Client: The target is ferrous iron transport protein A from Actinomycetota: MGPRHGQGKHSAGRRNSEVVRLGDLKPGTTGTIQRLSCNRRLRRRLMNMGVVAGTPFEIERVAPLGDPVELKLKDFHLTLRNEEAGDIWVEVDDE

The starting nanobody, numbered sequentially, is: EVQLVESGGGLVQAGGSLRLSCVASGILENGEDWAWYRQPPGNERDWVATIFLSTKMIADSVKGRFTVSRDNAKNTLYLQMNSLEPEDTATYYCWDNDRKIWGQGTLVTVSS

Consultant: All structures and binding changes here are computed predictions, unconfirmed by measurement.

Client: What does F52W do in the binder's CDR2?

Consultant: It is predicted to be severely damaging. Phe52 rests against the target's helical Arg41, Leu42 and Arg45, whereas tryptophan yields no reliable model of the complex. The larger ring may not fit there.

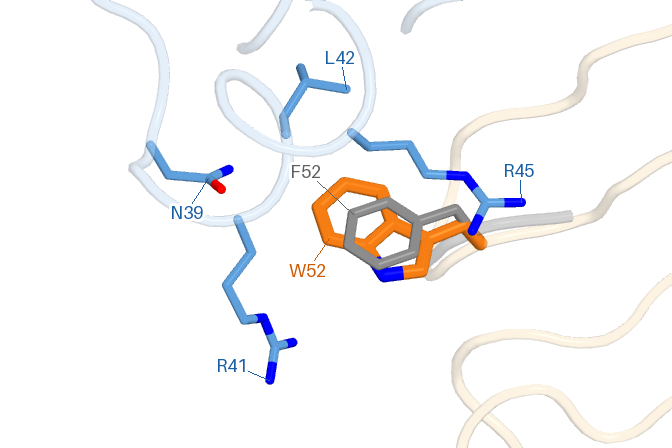
F52W near target Asn39, Arg41, Leu42 and Arg45, with the old side chain gray, the new one orange and target residues blue. Each close-up shows one of several predicted models, with close polar atoms joined by dashes; some don't hold up in repeat predictions, and the text doesn't count them.

Client: And S54W/I58S, in the same loop?

Consultant: Predicted affinity is about the same, so the starting design remains the incumbent. Trp54 still touches target Arg81 but lacks serine's hydrogen bond to Glu84. Ser58 stops packing against target His77 while keeping their backbone hydrogen bond. Binder Asp98 also loses its salt bridge to target Arg41. The contacts don't explain why these losses cost so little.

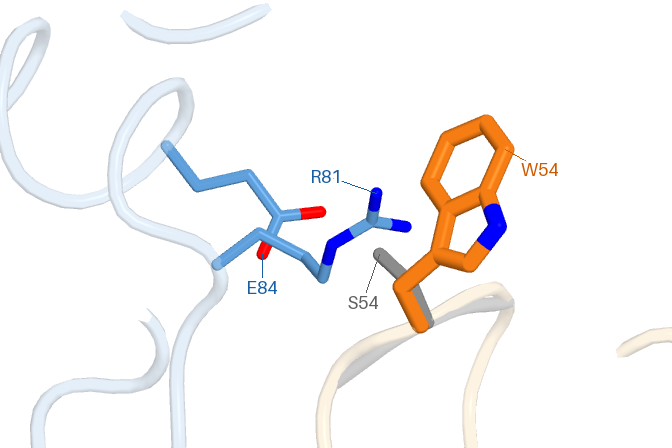
S54W with target Arg81 and Glu84.

Client: How does T50W fare, also in CDR2?

Consultant: This candidate is expected to be a much weaker binder. Thr50 only grazes target Arg45, and with tryptophan the nanobody cannot be placed with confidence.

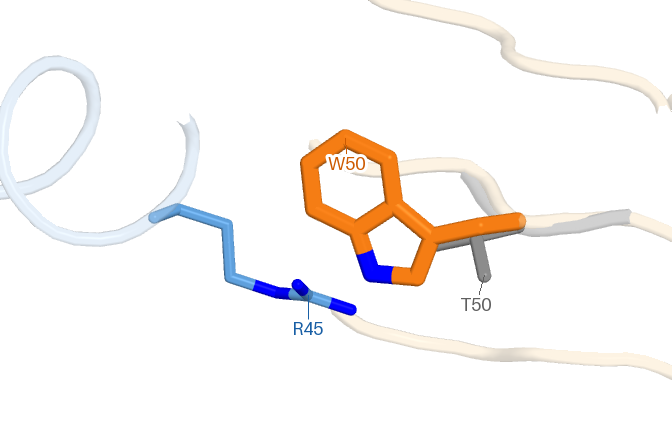
T50W laid onto the incumbent's pose, beside target Arg45.

Client: What about T50G?

Consultant: Predicted affinity is far lower, again without a dependable pose. Since both adding and removing bulk hurt, threonine may support the shape of the nanobody's binding surface.

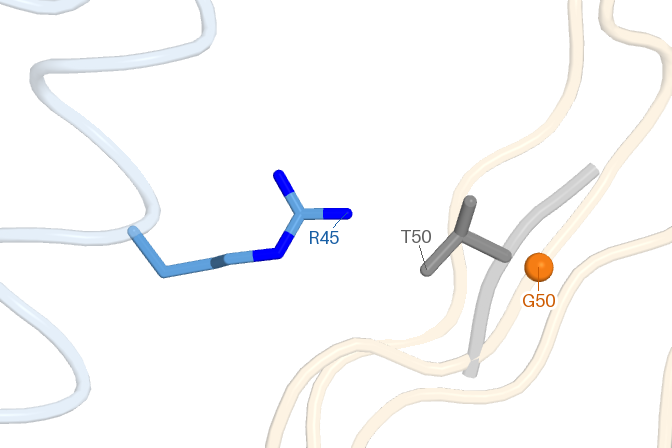
T50G superimposed on the incumbent's pose, near target Arg45.

Client: What happens with N97D in CDR3?

Consultant: It is predicted to be advantageous, and this candidate becomes the incumbent. Asn97 hardly reaches target Arg45, while Asp97 forms a salt bridge with target Arg44. A negative charge plausibly suits this arginine-rich helix. Binder Asp60 also gains packing against target His77, though Phe52 loses its contact with target Arg45.

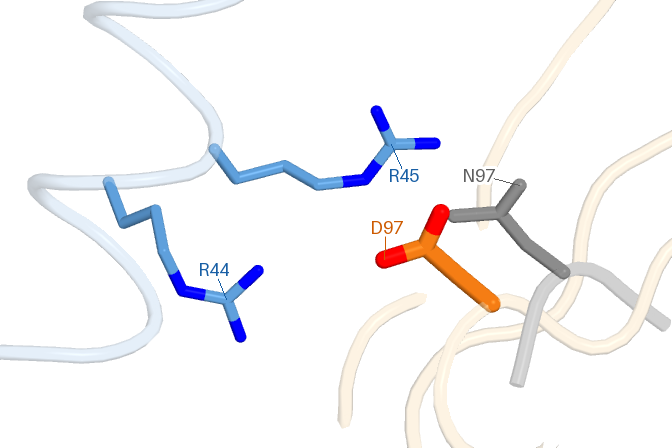
N97D with target Arg44 and Arg45.

Client: With Asp97 in place, what does F52S/S54R do?

Consultant: The pair is predicted to be highly damaging. Phe52 lies against target Arg41 and Leu42, and Ser54 against target Arg81, but the candidate has no trustworthy pose. Lost hydrophobic packing or a positive charge beside that arginine could be responsible; the two cannot be separated here.

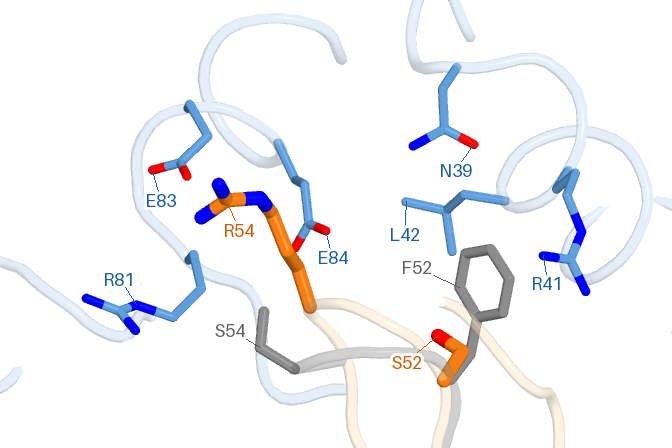
F52S/S54R laid onto the incumbent's pose, with target Asn39, Arg41, Leu42, Arg81, Glu83 and Glu84.

Client: And S54K alone?

Consultant: Predicted affinity is lower. Lysine touches target Arg81 as serine does, while binder Asp60 loses its packing with target His77. Repulsion between lysine and arginine is one possible cause.

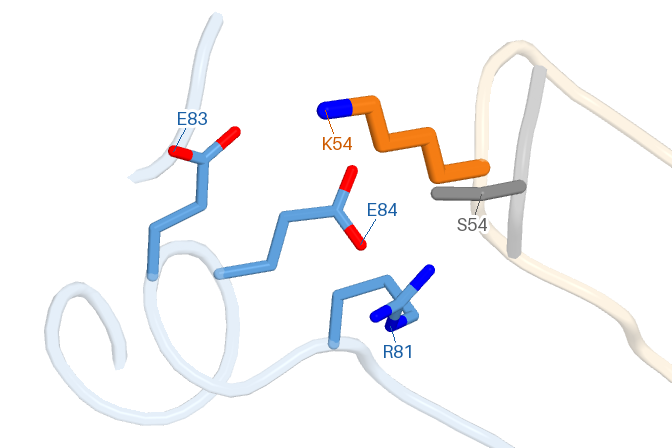
S54K among target Arg81, Glu83 and Glu84.

Client: How about A35G/S54V, spanning CDR1 and CDR2?

Consultant: That is expected to be a far weaker binder. In the incumbent, Ala35 just brushes target Arg45 and Ser54 meets target Arg81. The candidate gives no credible complex, so neither mutation can be singled out.

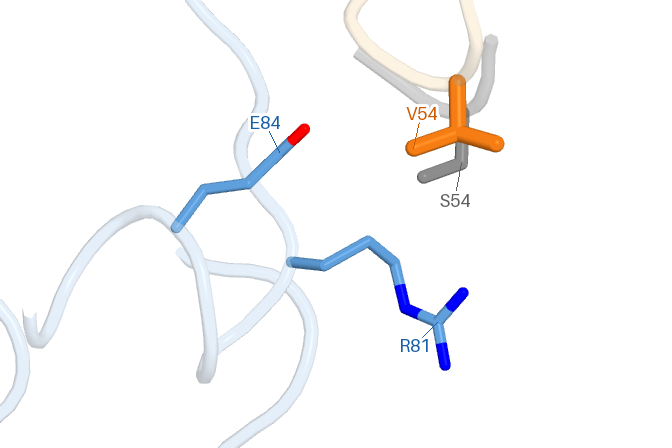
S54V beside target Arg81 and Glu84.

Client: What comes of T55A/K56T in CDR2?

Consultant: Predicted affinity is higher, and both mutations join the incumbent. Thr55 packs against target Leu42 and Leu80 and hydrogen-bonds to Glu84. Ala55 touches them only lightly, and binder Ser54 takes up a bond to Glu84. Thr56 keeps lysine's backbone hydrogen bond to Thr79 on the target's strand.

Elsewhere, binder Glu32 loses its salt bridge to target Arg41, and binder Asp33 and Asp60 lose some packing. Alanine may let the loop settle, or threonine may favor strand geometry, but neither change is isolated.

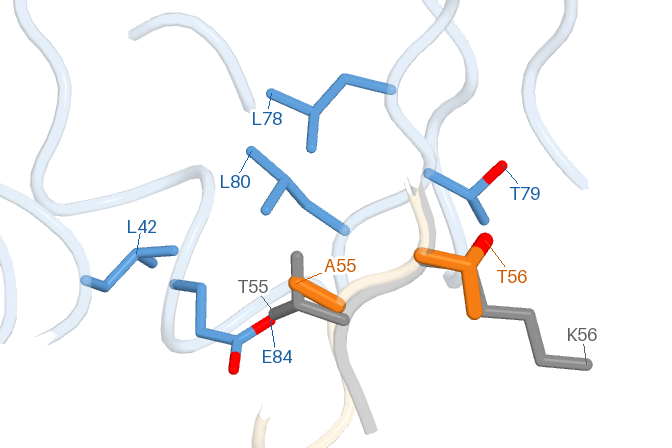
T55A/K56T with target Leu42, Leu78, Thr79, Leu80 and Glu84.

Client: What about I58Y/D97W?

Consultant: Together they are predicted to be very damaging. Tyr58 preserves the backbone bond to target His77. Trp97 leans on target Arg45, which Asp97 only skims in this incumbent. Those contacts don't account for the drop, though lost negative charge or added bulk might.

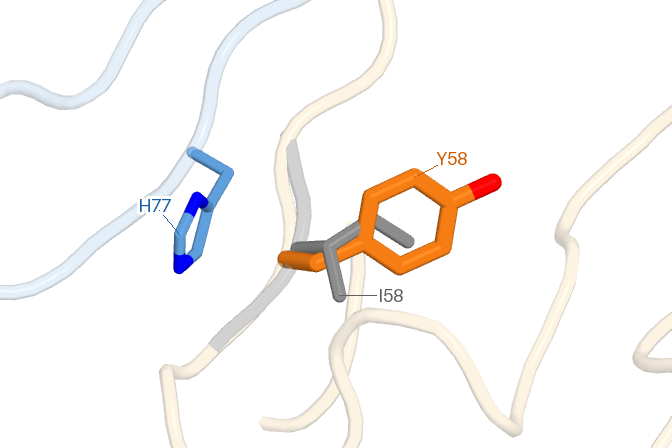
I58Y next to target His77.

Client: How does F52I compare?

Consultant: It is expected to be a stronger binder and becomes the incumbent. Ile52 keeps phenylalanine's contacts with target Arg41 and Leu42 and adds Arg45. Binder Leu53 now meets target Asn39, and binder Met57 reaches target Leu46. A compact hydrophobic side chain may let CDR2 sit closer to the helix, which would fit the poor predictions for tryptophan and for the pair containing Ser52.

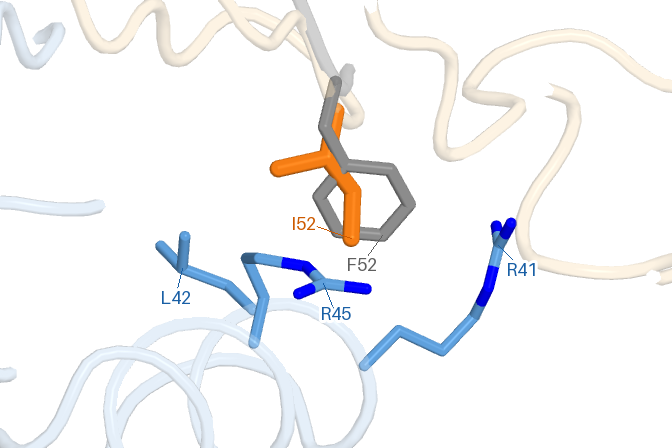
F52I against target Arg41, Leu42 and Arg45.

Client: And D97E on that background?

Consultant: It is predicted to be tolerated, with no gain, so Asp97 stays. Aspartate now forms a salt bridge with target Arg45, which glutamate scarcely contacts. Keeping the charge may matter more than the exact pairing.

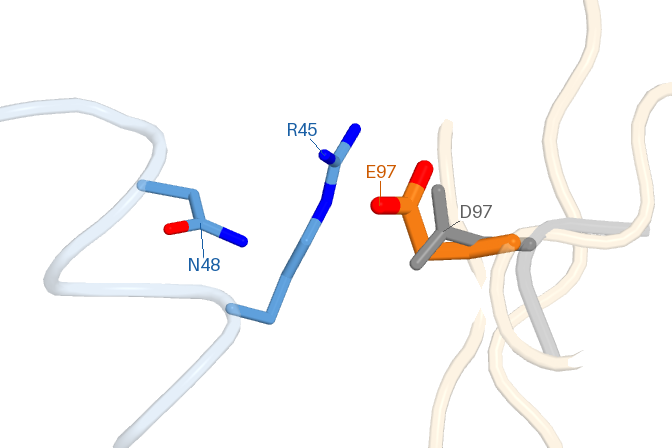
D97E with target Arg45 and Asn48.

Client: What does G31Q do in CDR1?

Consultant: Predicted affinity hardly moves, and the incumbent stands. Gly31's backbone hydrogen-bonds to target Arg41, while Gln31 makes no lasting contact. In possible compensation, binder Glu32 bridges to that arginine and Ile58 packs against target His77.

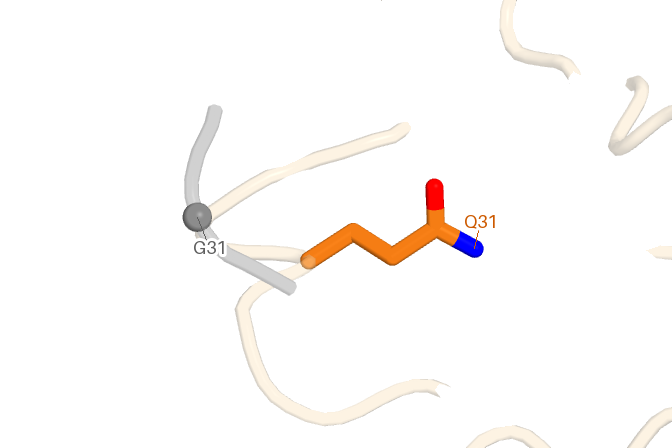
G31Q, with the old binder laid onto the new pose and no target residue close enough to draw.

Client: And G31P/T56V?

Consultant: This candidate is expected to bind about equally well and is not kept. Pro31 gives up the bond to target Arg41, Val56 retains the backbone bond to target Thr79, and Ile58 gains packing against target His77. Threonine's hydroxyl at binder position 56 appears dispensable.

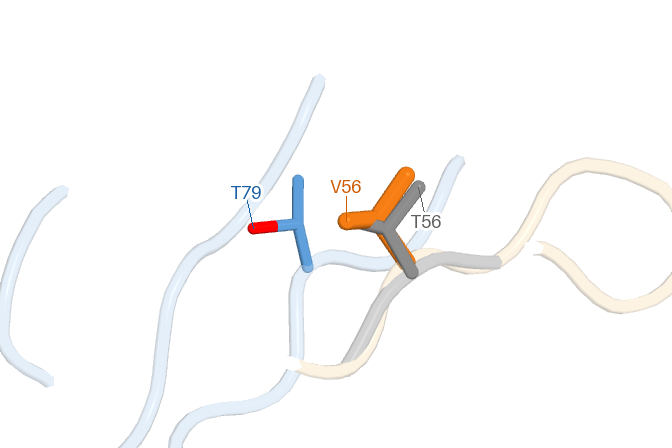
T56V beside target Thr79.

Client: What is the effect of E32D in CDR1?

Consultant: It is predicted to be neutral, so Glu32 remains. Glutamate is at the edge of contact with target Arg41, whereas aspartate forms a salt bridge with it. Perhaps the cost of shedding water offsets the new pairing.

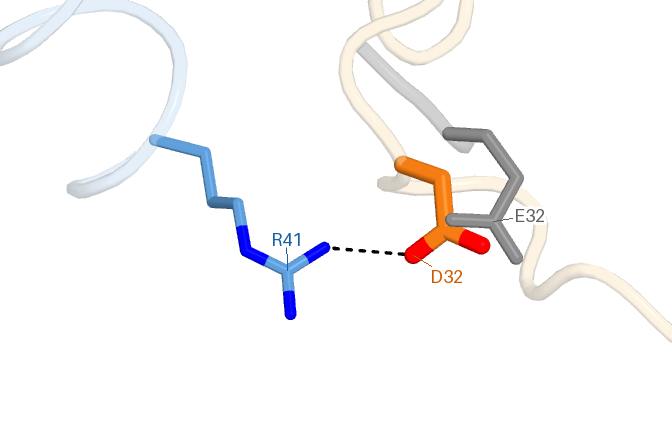
E32D with target Arg41.

Client: And T56S?

Consultant: Predicted affinity is essentially unchanged, and the incumbent holds. Serine makes the same backbone hydrogen bond to target Thr79, an interaction that needs no particular side chain.

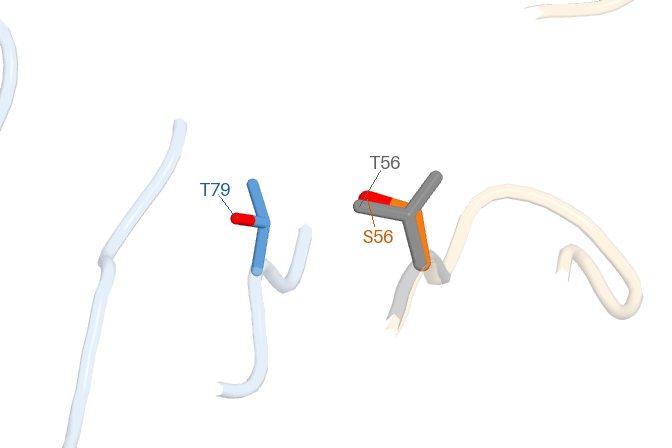
T56S next to target Thr79.

Client: Which design comes out best overall?

Consultant: The one carrying F52I/T55A/K56T/N97D. It is expected to be a much stronger binder than the start, and its interface is modelled with confidence: EVQLVESGGGLVQAGGSLRLSCVASGILENGEDWAWYRQPPGNERDWVATIILSATMIADSVKGRFTVSRDNAKNTLYLQMNSLEPEDTATYYCWDDDRKIWGQGTLVTVSS

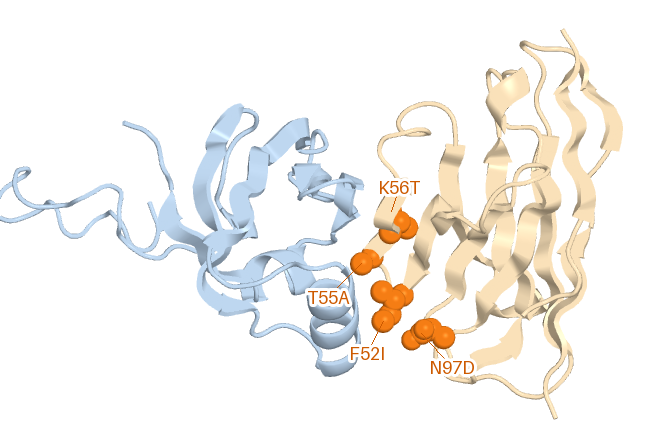
The whole final complex, with the target pale blue, the binder pale orange and the side chains at F52I/T55A/K56T/N97D as orange spheres.

Client: So what does this target want from a binder?

Consultant: The predictions favor acidic residues facing its basic helix: binder Asp33 and Asp97 pair with target Arg45, and Asp98 with target Arg41. They also favor moderately sized hydrophobic groups in CDR2, with Ile52 and Ala55 against target Leu42, and Met57 against target Leu46, Phe76 and Leu78. The nanobody's framework Trp47 covers target Met49 and Phe76.

Along the target's strand, binder positions 56 and 58 bond through their backbones to Thr79 and His77, and threonine, serine or valine is accommodated at 56. Framework Asp60 and Lys63 add salt bridges to target Lys72 and Glu70, while binder Ser54 hydrogen-bonds to target Glu84.

In the binder, the predictions argue against tryptophan at 52, tryptophan or glycine at 50, and lysine at 54. The combinations F52S/S54R, A35G/S54V and I58Y/D97W are also disfavored, although the share of each mutation is unresolved.